Biochemist: The target is an SRPBCC domain-containing protein from Betaproteobacteria: MTPTFVPETFERVMGCTAAELLAWLPRALPDAQLQTDGAGQRNVATWPQGRMELSWQPLPPRRMALLEVPQLAVRFTYTDLGDAERYRIQKRFDLQTHRGGG

The binder is a nanobody, starting as: QVQLQESGGGLVQPGGSLRLSCAASGFTIGDHDMYWVRQAPEKGLEWVSTIEGGEGKTYYKDSVKGRFTVSRDNAKNTLYLQMNSLKPEDAAQYYCAAAIEEGSVTNLYRGQGTQVTVSS

Predicted structure:
């Protein structure tokens, strides 16, 4: 589950491709104005009170028996959003981008 | 507290060698995927090498294969990058990073980096 405290900047490894992450953003961040920038390596989500930047880089896939699991390093940066707002946003994001498993 | 501290950077001539170290605390490096990444001026962050937790399978960016070797010493909780045959394009700030599963998410922790400069 999402950690209770969500820092303003942190990084994760997500089991997805960049294309999958981009496809999930409207559901994961439904109240935000979304703008993808660069060569599709960065997205800024904007609310009236603040914003969250996502930037990412592909990593080598993890191989598990007969499967390759894609991996993406993702940096999250929140601006002008307080502790409770960051938790609420991150909790929704994590629920909508989780591939299952519990 | 998860902490990562890189060292071993410096100035070398083309063709030279350096060994970077990353001292880790707050977790056992042998249990986690560990990465080397780098950032050159006016460029984005670039993945360089991975060593997987457990059996320690290694992966390299194509441009460094055969020249760089990632390794670890689990007793010292330290990650290494041996860099041989250095080229000017290898000059960058080098960072180590650890992927740590915490609940249902995998957090990526990164150190502050160490500078590698390659010049004649």
């Amino acid at each position: 589950m999402t950690p209770t405290f969500v820092p303003e900047t942190f990084e994760r490894v997500m089991g997805c491709t960049a294309a999958e992450l981009l496809a999930w953003l409207p559901r994961a961040l439904p109240d935000a104005q979304l703008q993808t920038d660069g060569a599709g390596q960065r997205n800024v989500a904007t609310w009236p009170q603040g914003r969250m930047e996502l930037s990412w880089q592909p990593l080598p896939p993890r191989r598990m028996a007969l499967l390759e699991v894609p991996q993406l390093a993702v940096r999250f940066t929140y601006t002008d959003l307080g502790d409770a707002e960051r938790y609420r946003i991150q909790k929704r994001f994590d629920l909508q981008t989780h591939r299952g498993g519990g | 507290q998860v902490q990562l501290q890189e060292s071993g950077g410096g100035l070398v001539q083309p063709g030279g060698s350096l060994r970077l170290s990353c001292a880790a605390s707050g977790f056992t490096i042998g249990d986690h995927d560990m990465y080397w990444v780098r950032q050159a001026p006016e460029k984005g962050l670039e993945w360089v090498s991975t060593i997987e937790g457990g059996e320690g399978k290694t992966y390299y960016k194509d441009s460094v294969k055969g020249r760089f070797t990632v390794s670890r010493d689990n007793a010292k909780n330290t990650l290494y990058l041996q860099m041989n045959s250095l080229k000017p394009e290898d000059a960058a700030q080098y960072y180590c990073a650890a992927a740590i599963e915490e609940g249902s998410v995998t957090n990526l922790y990164r150190g502050q980096g160490t500078q590698v400069t390659v010049s004649s």

How does it sit?

Structural biologist: None of these binders was made or tested; structures and outcomes alike are predictions. Numbering runs sequentially along each chain. In the binder's CDR3 loop, Thr106 and Leu108 form backbone hydrogen bonds with Val13 and Glu11 of a target strand, and binder Arg110 adds a salt bridge to that glutamate. Binder Tyr35, Trp47 and Tyr59 cover the target's Gln57, Leu59 and Pro60. Each round starts from the template, the best design so far.

Biochemist: Is Y59Q with S104V and N107R an improvement or a regression?

Structural biologist: Neither; predicted binding is on par, so the template stays. Binder Gln59 still meets target Pro60, Val104 trades a hydrogen bond to target Met1 for packing, and Arg107, like the asparagine, only grazes the strand.

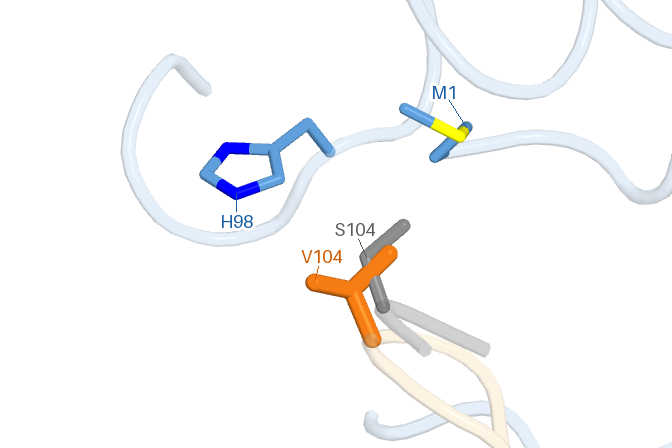
S104V near target Met1 and His98, with the old side chain gray, the new one orange and target residues blue. The close-ups each come from a single predicted structure, whose polar contacts are dashed; only those that persist from model to model count as bonds in the text.

Biochemist: Is binding lower or higher after S104L with T106Y?

Structural biologist: Far lower, by prediction. Binder Ser104 and Thr106 hydrogen-bond to the backbones of target Met1 and Val13, but the variant cannot be placed reliably. Tyrosine may fit poorly against Val13, though neither swap can be blamed alone.

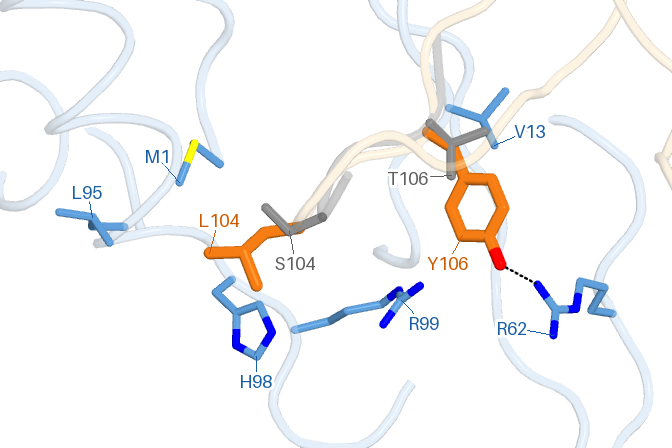
T106Y and S104L near target Met1, Val13 and Arg62.

Biochemist: Does A99E make the association less stable?

Structural biologist: Yes, much less stable in the model. Binder Ala99 just brushes target Val13, and with glutamate no dependable arrangement emerges. In this template, a larger, charged group may be hard to accommodate beside that nonpolar residue.

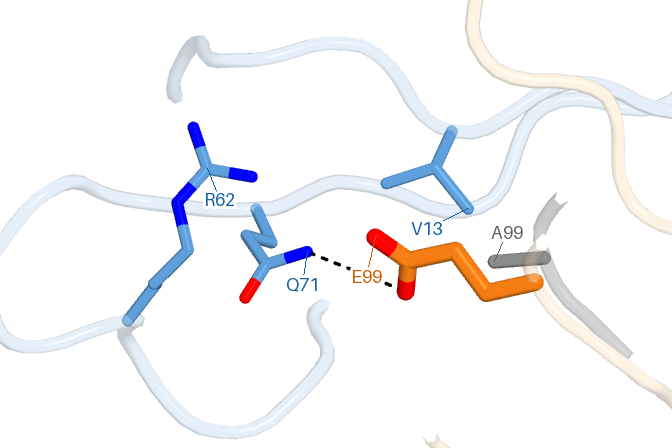
A99E near target Val13, Arg62 and Gln71.

Biochemist: Would D33E with A99V strengthen the grip?

Structural biologist: No, the predicted grip weakens. Binder Val99 rests more fully on target Val13 than alanine does, while Glu33 keeps a faint contact with target Gln71 and loses one with Arg62. Binder Tyr35 gains a hydrogen bond to that glutamine, and Tyr59 leaves target Pro60. These mixed changes don't clearly explain the loss.

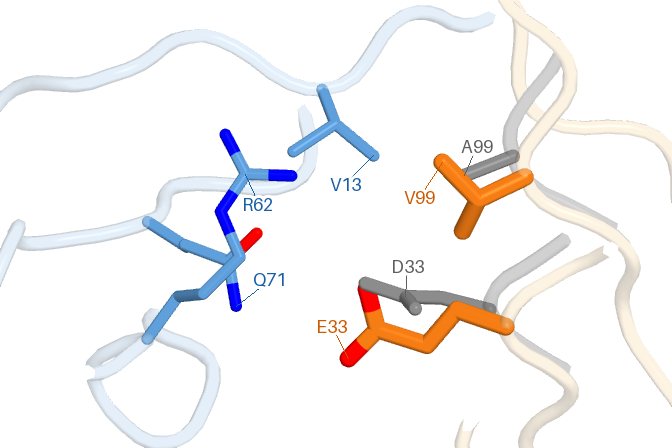
D33E and A99V near target Val13, Arg62 and Gln71.

Biochemist: Is L108R an improvement or a regression?

Structural biologist: A large predicted regression. Besides its backbone bond, binder Leu108 lies across target Glu11, Arg12 and Val13; the arginine variant finds no convincing position. The likely cost is losing nonpolar packing where the two backbones pair.

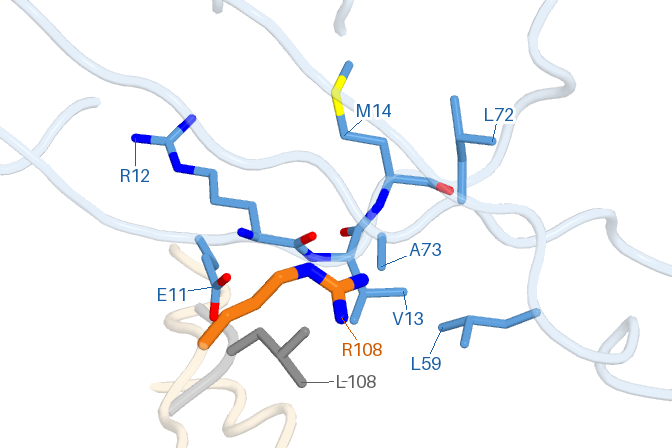
L108R laid onto the template's pose, near target Glu11, Arg12 and Val13.

Biochemist: Is binding lower or higher after L108Q?

Structural biologist: Predicted binding is far lower, again without a trustworthy pose. Glutamine is neutral and close to leucine in size, so arginine's charge is probably not the whole story. This spot on the strand seems to need a hydrophobic partner.

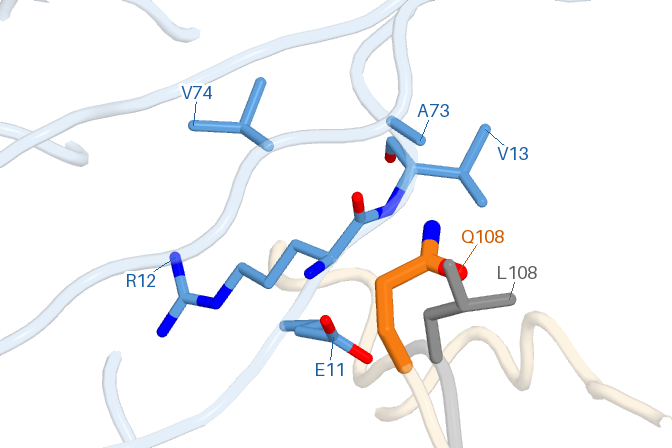
L108Q laid onto the template's pose, near target Glu11, Val13 and Ala73.

Biochemist: Does Y35R make the association less stable?

Structural biologist: Yes, computed stability falls sharply. Binder Tyr35, in CDR1, leans on target Leu59, and so does arginine, so the contacts don't explain it. Perhaps an aromatic ring suits that leucine better than a flexible, charged chain.

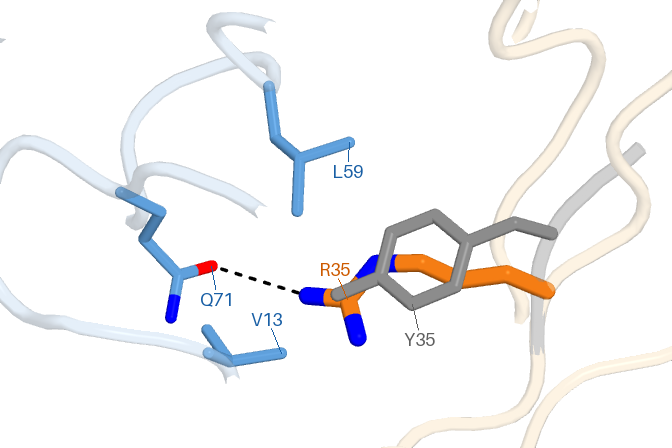
Y35R near target Val13, Leu59 and Gln71.

Biochemist: Would D33Y, G103N and S104T together strengthen the grip?

Structural biologist: No, predicted binding stays roughly where it is, and the swaps are not kept. Binder Tyr33 settles against target Arg62, which aspartate only skims. Binder Asn103 newly brushes target Met1, and Thr104 keeps serine's hydrogen bond there. Binder Lys57 moves away from the like charge of target Arg63, but Tyr59 loses target Pro60, so gains and losses may cancel.

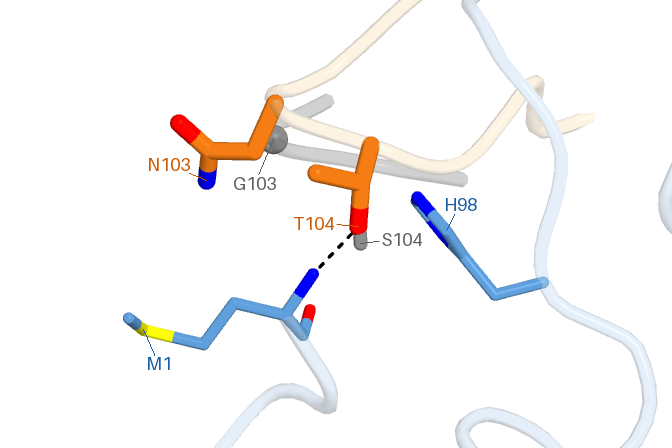
S104T and G103N near target Met1 and His98.

Biochemist: Is V105D an improvement or a regression?

Structural biologist: A regression in predicted binding. Binder Val105 packs against target Arg12, and aspartate replaces that with a salt bridge. Charged groups must shed water to pair, and this bridge may not repay both that cost and the lost packing.

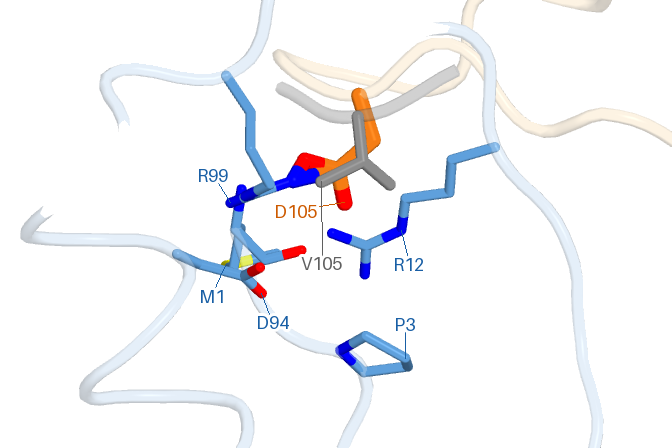
V105D near target Pro3, Arg12 and Asp94.

Biochemist: Is binding lower or higher after Y35R, Y59G and S104P?

Structural biologist: Much lower, as modelled. Binder Arg35 keeps target Leu59 and hydrogen-bonds to target Gln71, but Gly59 gives up target Pro60, and Pro104 touches target Met1 without serine's hydrogen bond. Y35R does badly alone, so it could be enough to explain this round.

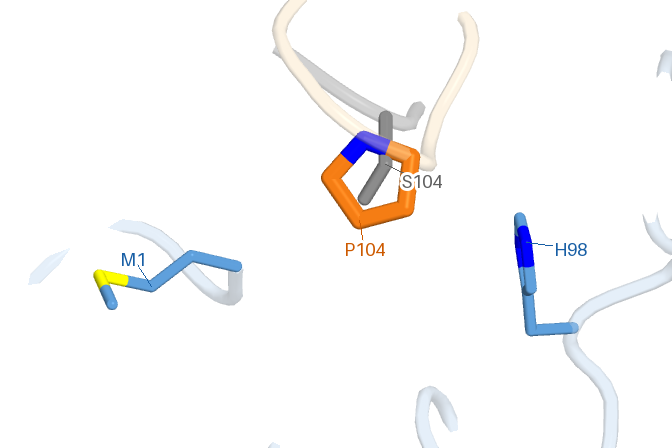
S104P near target Met1 and His98.

Biochemist: Does Y35W make the association less stable?

Structural biologist: Yes, it is predicted to be far less stable. Where tyrosine sits on target Leu59, tryptophan yields no reliable placement. An aromatic ring alone appears insufficient; the larger one may simply not fit.

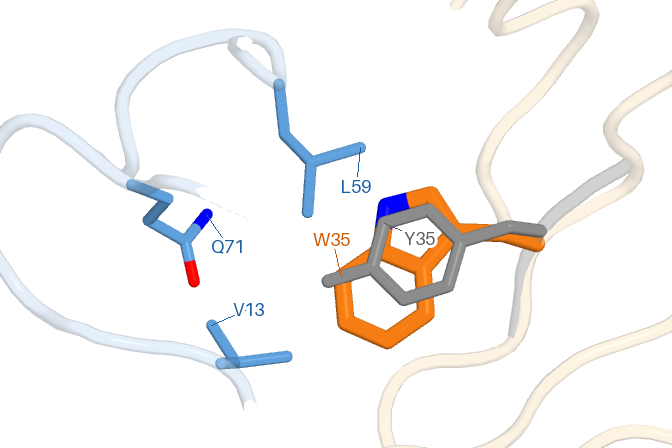
Y35W near target Val13, Leu59 and Gln71.

Biochemist: Would D33Y, G53P and V105L strengthen the grip?

Structural biologist: Yes, predicted binding strengthens, and this becomes the template. Binder Tyr33 again turns a glancing contact with target Arg62 into packing, and Leu105 takes over valine's place on target Arg12, although Tyr59 slips off target Pro60. Binder Pro53, like the glycine, makes no lasting contact but might stiffen CDR2. No single swap can take the credit.

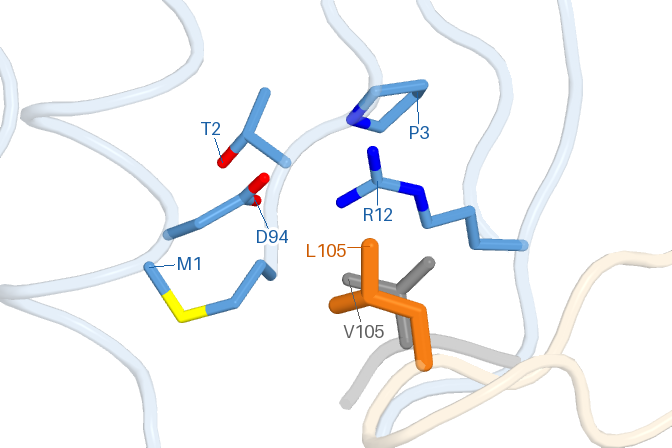
V105L near target Met1, Pro3 and Arg12.

Biochemist: Is N107Y an improvement or a regression over that template?

Structural biologist: A predicted improvement, and it is carried forward. Binder Asn107 hardly reaches target Glu11 and Arg12, whereas tyrosine lies against target Phe10 and Arg12. A broad ring can cover both an aromatic neighbour and arginine's flat end, which plausibly explains the gain.

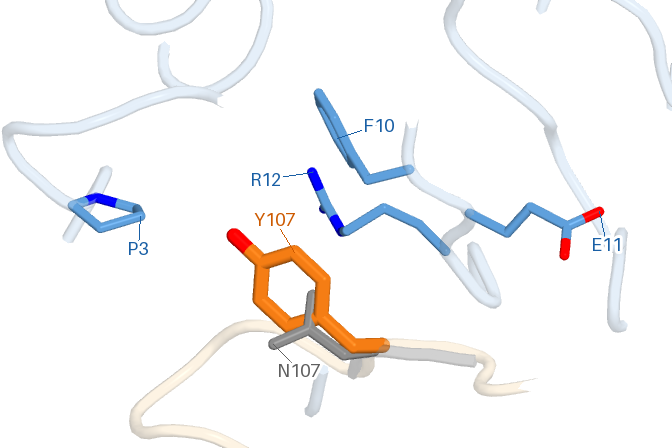
N107Y near target Phe10, Glu11 and Arg12.

Biochemist: Is binding lower or higher after S104L with T106R?

Structural biologist: Far lower, in the prediction. Binder Leu104 loses serine's hydrogen bond to target Met1 and scarcely contacts it. Binder Arg106 keeps threonine's backbone bond and packing with target Val13 and adds a hydrogen bond to target Gln71, but brings positive charge close to target Arg62.

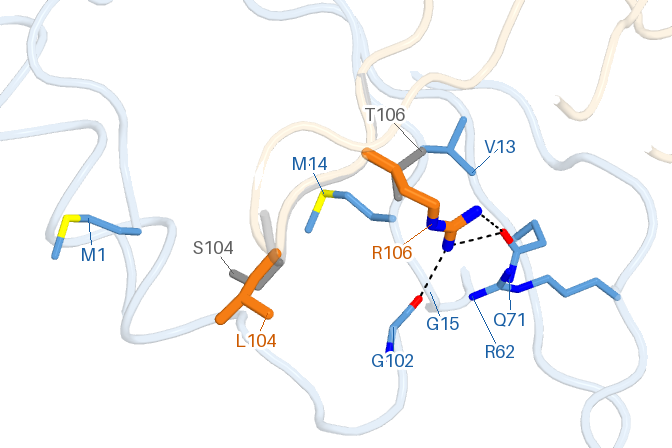
T106R and S104L near target Met1, Val13, Arg62 and Gln71.

Biochemist: Does T106R alone make the association less stable?

Structural biologist: Yes, predicted stability drops, though less steeply, suggesting that S104L adds its own penalty. Binder Arg106 again holds target Val13 and Gln71 while pressing against target Arg62, and binder Ser104 loses its bond to target Met1. Repulsion between the arginines may outweigh the new hydrogen bond.

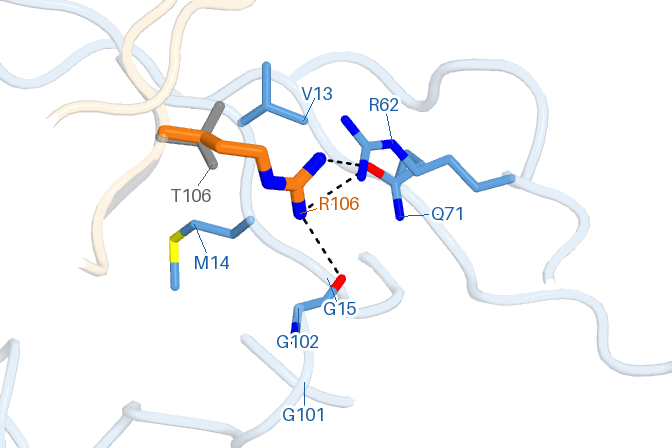
T106R near target Val13, Arg62 and Gln71.

Biochemist: Would A99E with T106R strengthen the grip?

Structural biologist: Yes, the modelled grip strengthens, and both swaps join the template. Binder Glu99 packs against target Val13, which alanine only brushes, and forms a salt bridge with target Arg62. Binder Arg106 retains threonine's contacts and bonds to target Gln71, still near Arg62. That target arginine also gains a hydrogen bond from binder Tyr35, while losing a bridge to binder Glu101. Elsewhere, binder Leu108 lifts off target Arg12, and binder Lys57 moves clear of target Arg63.

T106R alone hurts this same template, so adding Glu99 makes the difference, probably by offsetting the two positive charges. A99E alone hurts the starting design, so the dependence may be mutual, though the intervening swaps could matter too.

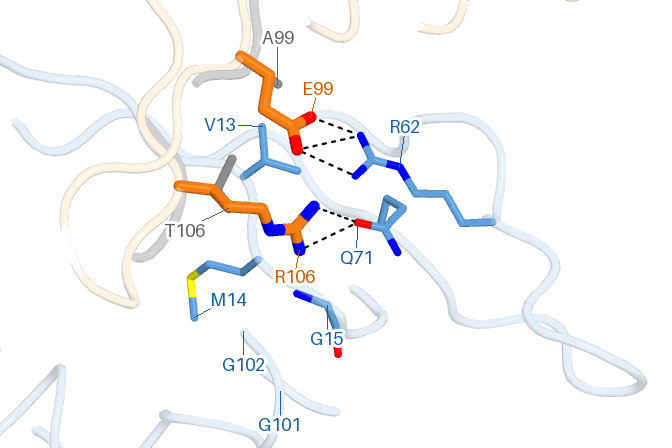
T106R and A99E near target Val13, Arg62 and Gln71.

Biochemist: Which design comes out best overall?

Structural biologist: The one carrying D33Y, G53P, A99E, V105L, T106R and N107Y. It is predicted to bind far better than the start, with a confidently modelled interface: QVQLQESGGGLVQPGGSLRLSCAASGFTIGDHYMYWVRQAPEKGLEWVSTIEPGEGKTYYKDSVKGRFTVSRDNAKNTLYLQMNSLKPEDAAQYYCAAEIEEGSLRYLYRGQGTQVTVSS

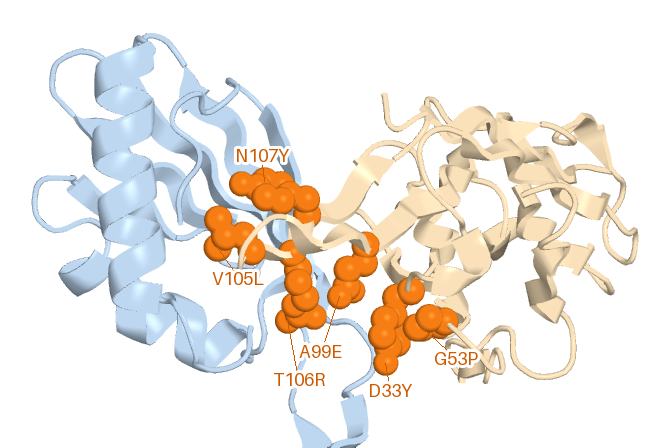
The whole final complex, with the target pale blue, the binder pale orange and side chains that differ from the start as orange spheres.

Biochemist: So what does this target want from a binder?

Structural biologist: The predictions favor a CDR3 that pairs its backbone with target Val13 and Glu11 through binder positions 106 and 108, then covers that strand with hydrophobic or aromatic side chains: leucine at 108, tyrosine at 107, and valine or leucine at 105. They favor keeping binder Tyr35 on target Leu59, and a small hydroxyl at binder 104 preserves the bond to target Met1. Around target Arg62, the best design uses binder Tyr33 for packing and Glu99 together with Arg106. Binder Trp47 and Arg110 also make contacts, but no round varies them.

In the binder, the predictions argue against arginine or glutamine at 108, arginine or tryptophan at 35, aspartate at 105, leucine at 104, and introducing either Glu99 or Arg106 without its oppositely charged partner.